Mutations in a minibinder directed at the ribosomal processing cysteine protease Prp

Target, Prp from unclassified Bacillota: MILVDVTFNSDEEIKKIEISGHANMADEGKDLVCAGCSTCFIGALNAIQDIDNFKVKVDKGLGFVEAKKNISNHDKIVLEVLLVQLKSIEYSYSQYLKINYIKEGTK

Starting binder, 81 residues: GNKKLVLLFFGDTDPEAIVEFFEDILKFTAKQVKKEGLDLDEVLEVIQKEPVYLEALKTDPKFKEKLKKAIEEFKKDFLKS

This is the structural model for those sequences.
């Protein structure tokens, strides 16, 4: 199963999106879910204007993008598009991908 | 090369199947983008930087045409009231 962890800061803005795991499924769509997630994630990295304001990891089976502090409005929209695309994959392939929403500071 | 970046979460996958998956994702994405109130032009800028779109622009007129039609359908689905 692919796991997506979305962390929101105290202003309810996206701070981090992390994608990990593999679909690991016998169904026809197994590799396509992994392909779709990778395509969307790399697209977001390509669209970010101020990449130095992010901490980024790109490894096989694990990727994340995390805002270090304040980011531009453009880059906020890039993260929101990435989340929307991952939600779209989850709706169509809910047995292969799950999104978890995390609030920073747990309050 | 560039295959390492595309293979972040992949096994080997048929390019034609990836294009079809992307087409399906765009249909649902258009509805969600409108629901969230995101700007269409900024969303399209992000989507067009995705590896499946960039590879199609470089290599196969068949995939390029198919993805262009998918983007046109995305615009139409977004603009529906």
């Amino acid at each position: 199963m692919i796991l997506v962890d979305v962390t929101f800061n105290s202003d309810e803005e996206i701070k981090k999106i992390e994608i990990s795991g593999h679909a690991n499924m016998a169904d026809e769509g197994k590799d396509l879910v992994c392909a779709g997630c990778s395509t969307c994630f790399i697209g977001a990295l390509n669209a970010i204007q101020d990449i130095d304001n992010f901490k980024v990891k790109v490894d096989k089976g694990l990727g994340f993008v995390e805002a270090k502090k304040n980011i531009s409005n453009h880059d906020k929209i890039v993260l929101e598009v990435l989340l929307v695309q991952l939600k779209s994959i989850e709706y169509s392939y809910s047995q292969y991908l799950k999104i978890n929403y995390i609030k920073e500071g747990t309050k | 090369g560039n295959k390492k970046l595309v293979l972040l979460f992949f096994g080997d996958t048929d390019p034609e199947a990836i294009v079809e998956f992307f087409e399906d994702i765009l249909k649902f994405t258009a509805k969600q983008v409108k629901k969230e109130g995101l700007d269409l032009d900024e969303v399209l800028e992000v989507i067009q930087k995705e590896p499946v779109y960039l590879e199609a622009l470089k290599t196969d007129p068949k995939f390029k045409e198919k993805l262009k039609k998918a983007i046109e359908e995305f615009k139409k689905d977004f603009l529906k009231s």

The site lay mainly on two helical stretches of the target, Asp31 to Ala47 and His74 to Ser92, with nearby strands and loops at its edges. All structures and binding effects here were computed rather than measured, and may be mistaken. Each mutant was built on, and compared with, the current lead, initially the starting binder.

Mutant 1 changed leucine 8 to tyrosine and phenylalanine 21 to asparagine. Leu8, in a loop, had contacted target Ser38, and Phe21, in the first helix, had covered target Leu32, Val33, Gly36, Ile89 and Tyr93. The modelled interaction became far weaker, with no reliable binding position. A polar amide probably suited that hydrophobic patch poorly, although Tyr8 may have contributed.

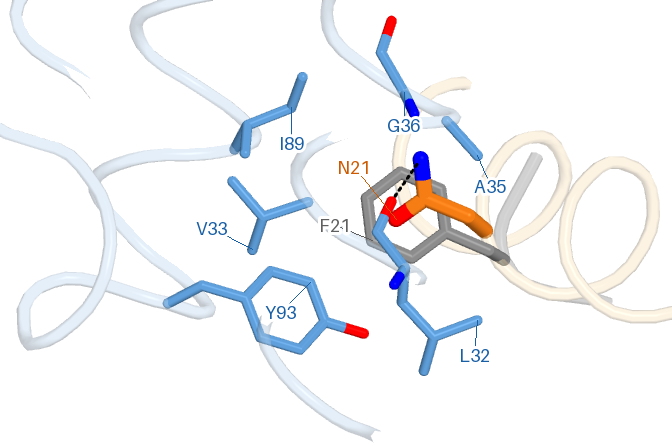
Phenylalanine 21 to asparagine near target Leu32, Ile89 and Tyr93, with the old side chain gray, the new one orange and target residues blue. The close-ups each come from a single predicted structure, whose polar contacts are dashed; some don't hold up in repeat predictions, and the text doesn't count them.

Mutant 2 changed threonine 29 to serine and glutamine 32 to glutamate, both in the first helix. Both original residues had rested on target Val84, and Thr29 had hydrogen-bonded to target Ser88. The modelled interface deteriorated sharply. No dependable complex emerged, leaving no contacts to explain why such modest changes cost so much.

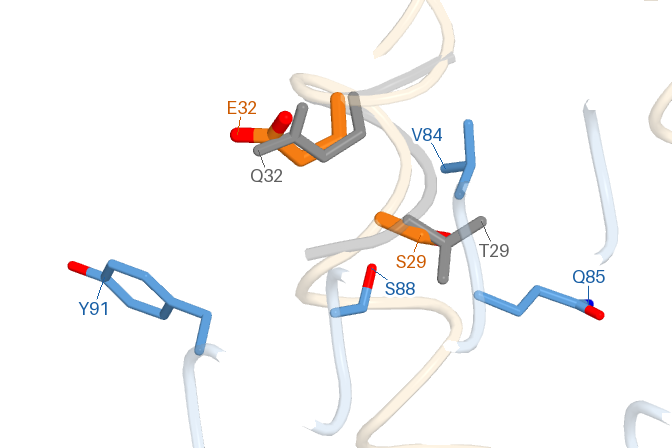
Threonine 29 to serine and glutamine 32 to glutamate, with target Val84 and Ser88.

In mutant 3, phenylalanine 28 went to leucine and threonine 29 to isoleucine. Phe28 had lain against target Ser88, the hydrogen-bonding partner of Thr29. The modelled interaction was much weaker, and the binder's placement uncertain. The bulkier Ile29 may have crowded the target helix, but its effect was not isolated.

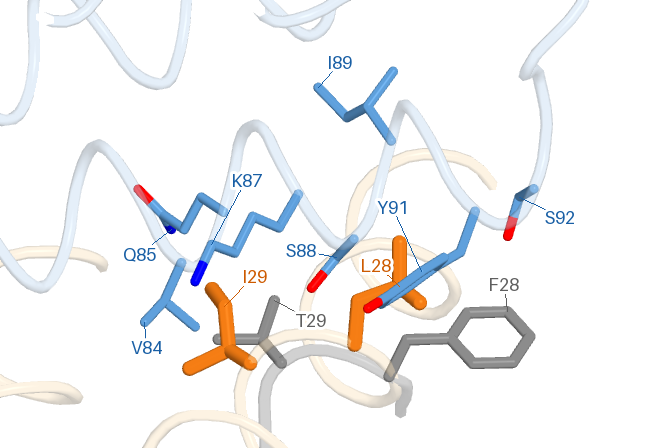
Phenylalanine 28 to leucine and threonine 29 to isoleucine, overlaid on the earlier pose, near target Val84, Ser88 and Tyr91.

Mutant 4 combined phenylalanine 9 to leucine with phenylalanine 21 to alanine. Phe9 had reached from its loop to target Cys34, while Phe21 had occupied the patch around target Leu32. A severe deterioration of the modelled interface followed, again without a trustworthy pose. Alanine was plausibly too small to cover the patch, though Leu9 could have shared responsibility.

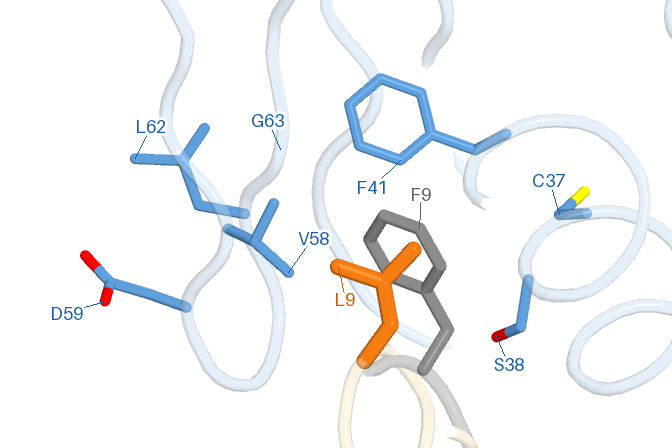
Phenylalanine 9 to leucine, with target Ser38, Phe41 and Val58.

Mutant 5 changed isoleucine 18 to methionine and glutamate 42 to isoleucine. Ile18, in the first helix, had only grazed target Leu32, and Glu42, in the second, had contacted target Ile77. The modelled interface improved, and this became the current lead. Met18 lay against target Leu32 and Ala35, Ile42 met target His74 and Ile77, and binder Glu45 gained a hydrogen bond to that histidine. Both mutations probably supplied better nonpolar cover.

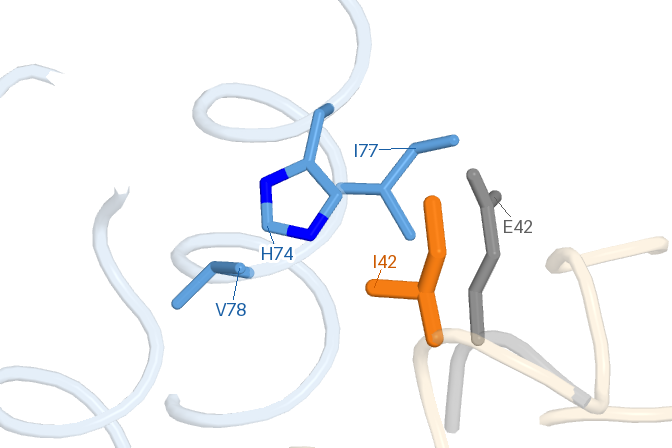
Glutamate 42 to isoleucine, with target His74, Ile77 and Val78.

Mutant 6 changed lysine 49 to asparagine and glutamate 50 to asparagine, where the second helix ended. Lys49 had touched target Asn46 and Ala47, with a backbone hydrogen bond to the former. Glu50 had contacted target Thr39, Cys40 and Gly43 and hydrogen-bonded to Gln85. The modelled interaction grew stronger, and both mutations were carried forward. Asn49 kept the backbone bond and reached target Gly43, Asn50 retained only Thr39, and binder Phe9 gained a backbone bond to target Ser38. Removing charge from this partly enclosed junction may have outweighed the lost contacts.

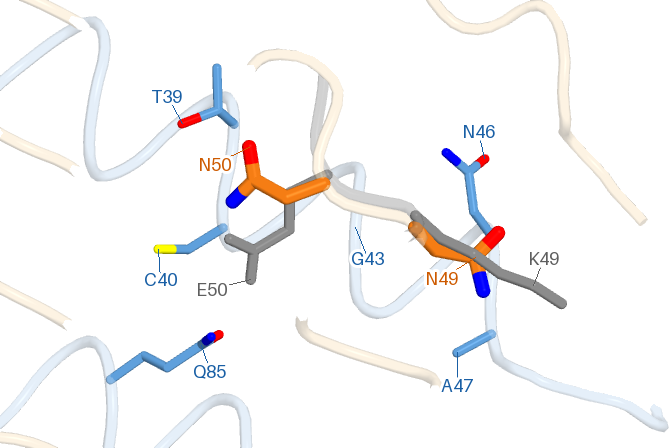
Lysine 49 to asparagine and glutamate 50 to asparagine, with target Thr39, Gly43, Asn46 and Gln85.

In mutant 7, lysine 3 went to serine and asparagine 50 to leucine. Lys3 had made no lasting contact, whereas Asn50 had rested on target Thr39. The modelled interface deteriorated. Ser3 remained unengaged and Leu50 still met Thr39, but binder Asn49 lost target Asn46 and binder Pro51 lost Thr39. Leucine may have displaced the loop, a cost apparently not repaid by new contacts from binder Phe22 and Tyr53.

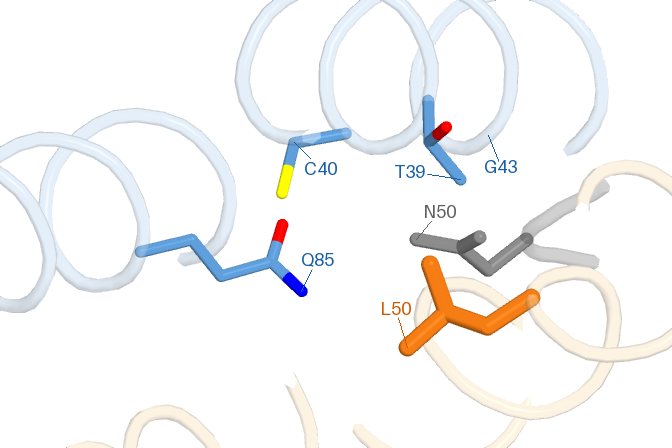
Asparagine 50 to leucine, with target Thr39, Cys40, Gly43 and Gln85.

Mutant 8 changed phenylalanine 10 to threonine and glutamate 45 to histidine. Phe10, in a loop, had no regular partner, and Glu45 had hydrogen-bonded to target His74. The modelled interaction was essentially unchanged, so the current lead stayed. Thr10 brushed target Ala23, while His45 lay against target Ala47 and bonded to its backbone. One polar contact seemingly replaced another.

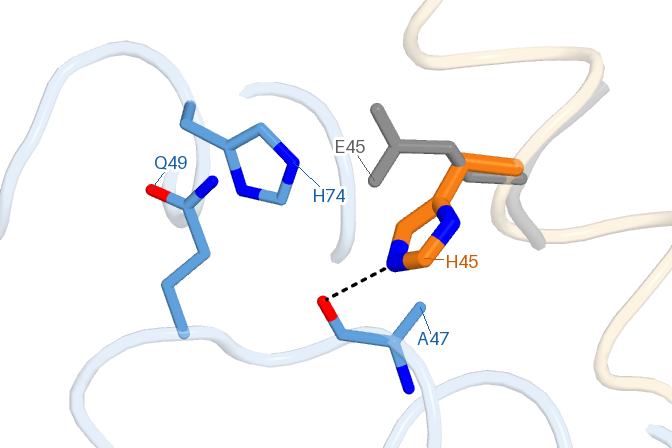
Glutamate 45 to histidine, with target Ala47, Gln49 and His74.

Mutant 9 paired phenylalanine 21 to leucine with threonine 29 to serine. Phe21 had covered target Leu32, Gly36, Ile89 and Tyr93, and Thr29 had touched target Val84 and bonded to Ser88. The modelled interaction strengthened, giving a new current lead. Leu21 kept target Leu32 and Tyr93, while Ser29 scarcely reached Val84 and lost the hydrogen bond. The reduced contacts did not explain the gain. Unlike asparagine or alanine, however, leucine preserved a sizeable hydrophobic group at 21. Ser29 had also appeared in mutant 2, suggesting that its effect depended on the surrounding sequence.

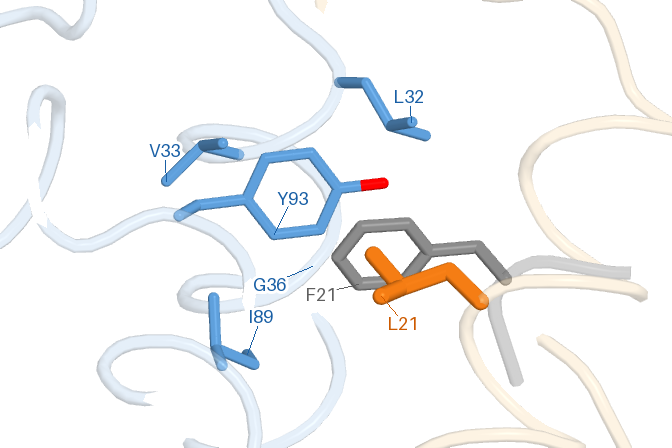
Phenylalanine 21 to leucine, with target Leu32, Ile89 and Tyr93.

Mutant 10 changed phenylalanine 9 to glycine and aspartate 12 to glycine. Phe9 had by then only skimmed target Cys34 and Ala35, and Asp12, also in the loop, had no steady contact. The modelled interface held about level, and neither mutation was kept. Gly9 lightly touched target Cys34 and Lys60, Gly12 stayed free, and binder Leu8 settled against target Ser38. Neither original side chain appeared essential.

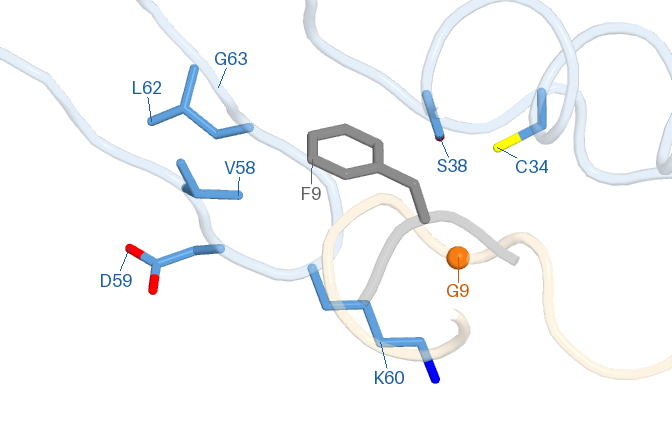
Phenylalanine 9 to glycine, with target Cys34, Ser38 and Lys60.

In mutant 11, phenylalanine 28 went to leucine and valine 33 to methionine, both in the first helix. Phe28 had lain on target Ser88 and Tyr91, and Val33 on target Val84. An improvement in the modelled interface made this the current lead. Leu28 kept both partners, and Met33 spanned target Val81 and Val84. The longer methionine probably filled more of this nonpolar surface, although the mutations were not separated. The acceptance of Leu28 also cast more suspicion on Ile29 in mutant 3.

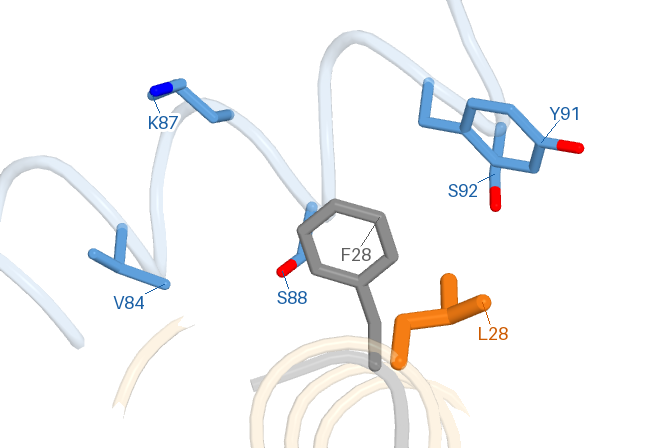
Phenylalanine 28 to leucine, with target Ser88 and Tyr91.

Mutant 12 changed phenylalanine 10 to leucine and glutamine 32 to glutamate. Phe10 had no stable contact, and Gln32 had rested on target Val84. The modelled interaction stayed much the same, and the current lead was retained. Leu10 grazed target Ala35 and Thr39, while Glu32 kept Val84 and formed a salt bridge with target Lys87. Such an ion pair may gain little when competing with water.

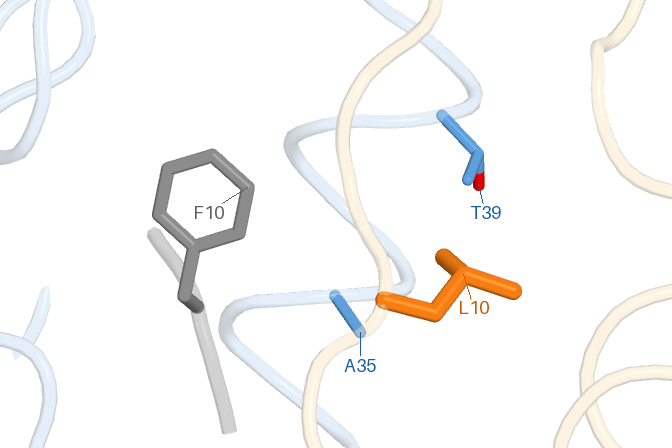
Phenylalanine 10 to leucine near target Ala35 and Thr39, with the old binder overlaid on the new pose.

Mutant 13 combined two loop mutations, leucine 8 to phenylalanine and leucine 38 to lysine. Leu8 had loosely touched target Ser38 and Val58 to Gly61, whereas Leu38 had packed against target Ile77, Glu80 and Val81. The modelled interaction weakened. Phe8 met target Gly21, Cys34 and Gly61 and made a backbone bond to Ser38. Lys38 formed a salt bridge with target Glu80 but gave up Ile77 and Val81, and that lost hydrophobic packing was the likelier cause.

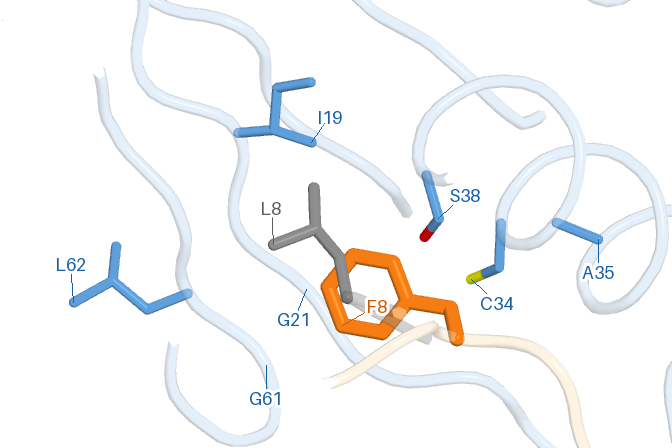
Leucine 8 to phenylalanine near target Gly21, Cys34, Ser38 and Gly61, with the old binder overlaid on the new pose.

Mutant 14 changed valine 6 to leucine and serine 29 to glutamine. Val6, in a loop, had lightly touched target Ile42 and Val58, and Ser29 had brushed target Val84 and Ser88. The modelled interface deteriorated greatly. Leu6 only grazed target Ile42, and Gln29 only Gln85 and Ser88, while binder Ile25 lost target Gln85 and binder Leu28 lost Tyr91. As suspected for isoleucine, a larger residue at 29 may have pushed the helices apart.

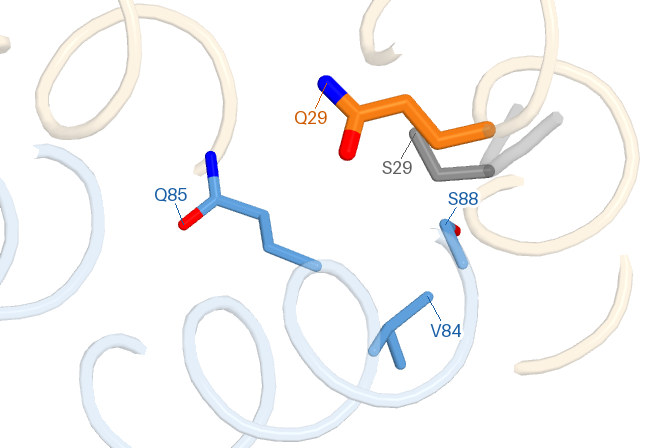
Serine 29 to glutamine, with target Val84, Gln85 and Ser88.

In mutant 15, threonine 13 went to leucine and asparagine 49 to tyrosine. Thr13, in a loop, had contacted target Leu32 and Ala35, and Asn49 had touched and backbone-bonded to target Asn46. Little changed in the modelled interaction, and neither mutation was adopted. Leu13 moved to target Asp31, while Tyr49 kept the bond and added target Ala47. A bond made through the backbone could presumably survive very different side chains.

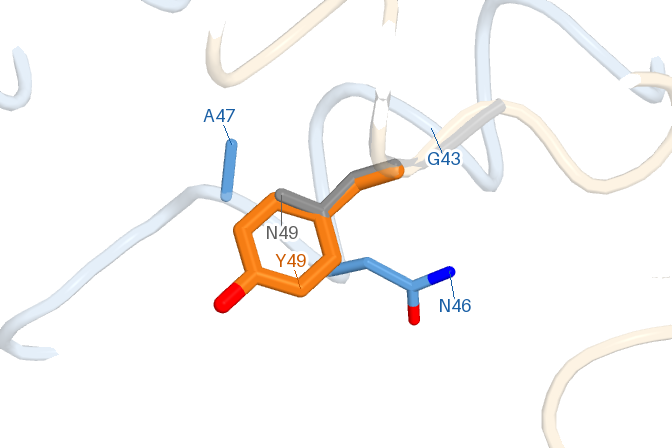
Asparagine 49 to tyrosine, with target Gly43, Asn46 and Ala47.

Mutant 16 changed isoleucine 25 to tyrosine and glutamate 45 to threonine. Ile25, in the first helix, had sat against target Gln85 and Ile89, and Glu45 had bonded to target His74. The modelled interaction became weaker. Tyr25 kept both partners and reached target Cys40, while Thr45 touched target Ala47 without a hydrogen bond. Either crowding by the ring or the unreplaced bond could have been responsible.

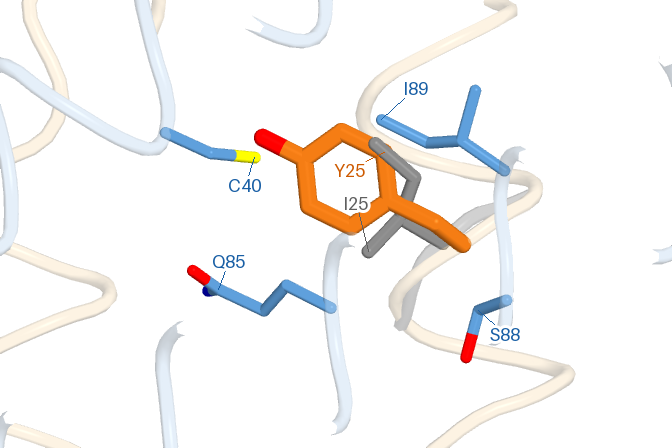
Isoleucine 25 to tyrosine, with target Cys40, Gln85 and Ile89.

The best design overall was mutant 11, which accumulated Met18, Leu21, Leu28, Ser29, Met33, Ile42, Asn49 and Asn50. Its modelled interaction was far stronger than the starting binder's, and its interface was predicted with confidence.

Final binder: GNKKLVLLFFGDTDPEAMVELFEDILKLSAKQMKKEGLDLDIVLEVIQNNPVYLEALKTDPKFKEKLKKAIEEFKKDFLKS

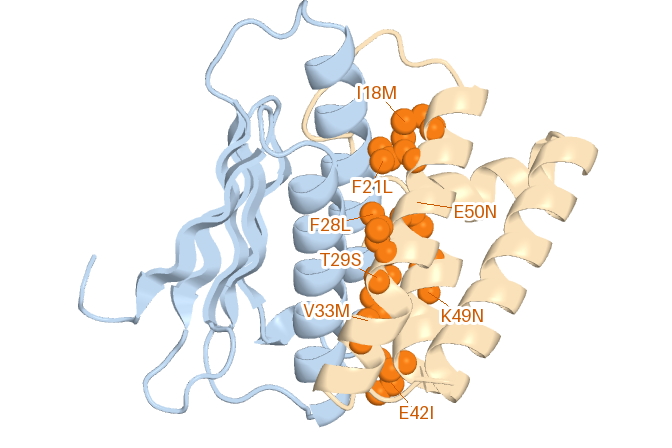
The final complex, with the target pale blue, the binder pale orange and side chains differing from the start as orange spheres.

The predictions favored aliphatic side chains along the target's helices, although paired mutations left individual contributions uncertain. Binder Met18 and Leu21 covered target Ala35, Leu32 and Tyr93, and Ile25 and Leu28 covered the stretch from target Gln85 to Tyr91. Binder Met33, Leu38, Ile42, Val43 and Val46 lined the face running from target His74 to Val84. Position 29 appeared to need a small residue, position 45 a hydrogen-bonding partner, and position 50 a short, neutral polar side chain beside target Thr39. Positions 9, 10 and 49 were more permissive. The predictions argued against asparagine or alanine at 21, bulk at 29, leucine at 50, possibly tyrosine at 25, and trading the hydrophobic packing at 38 for a salt bridge.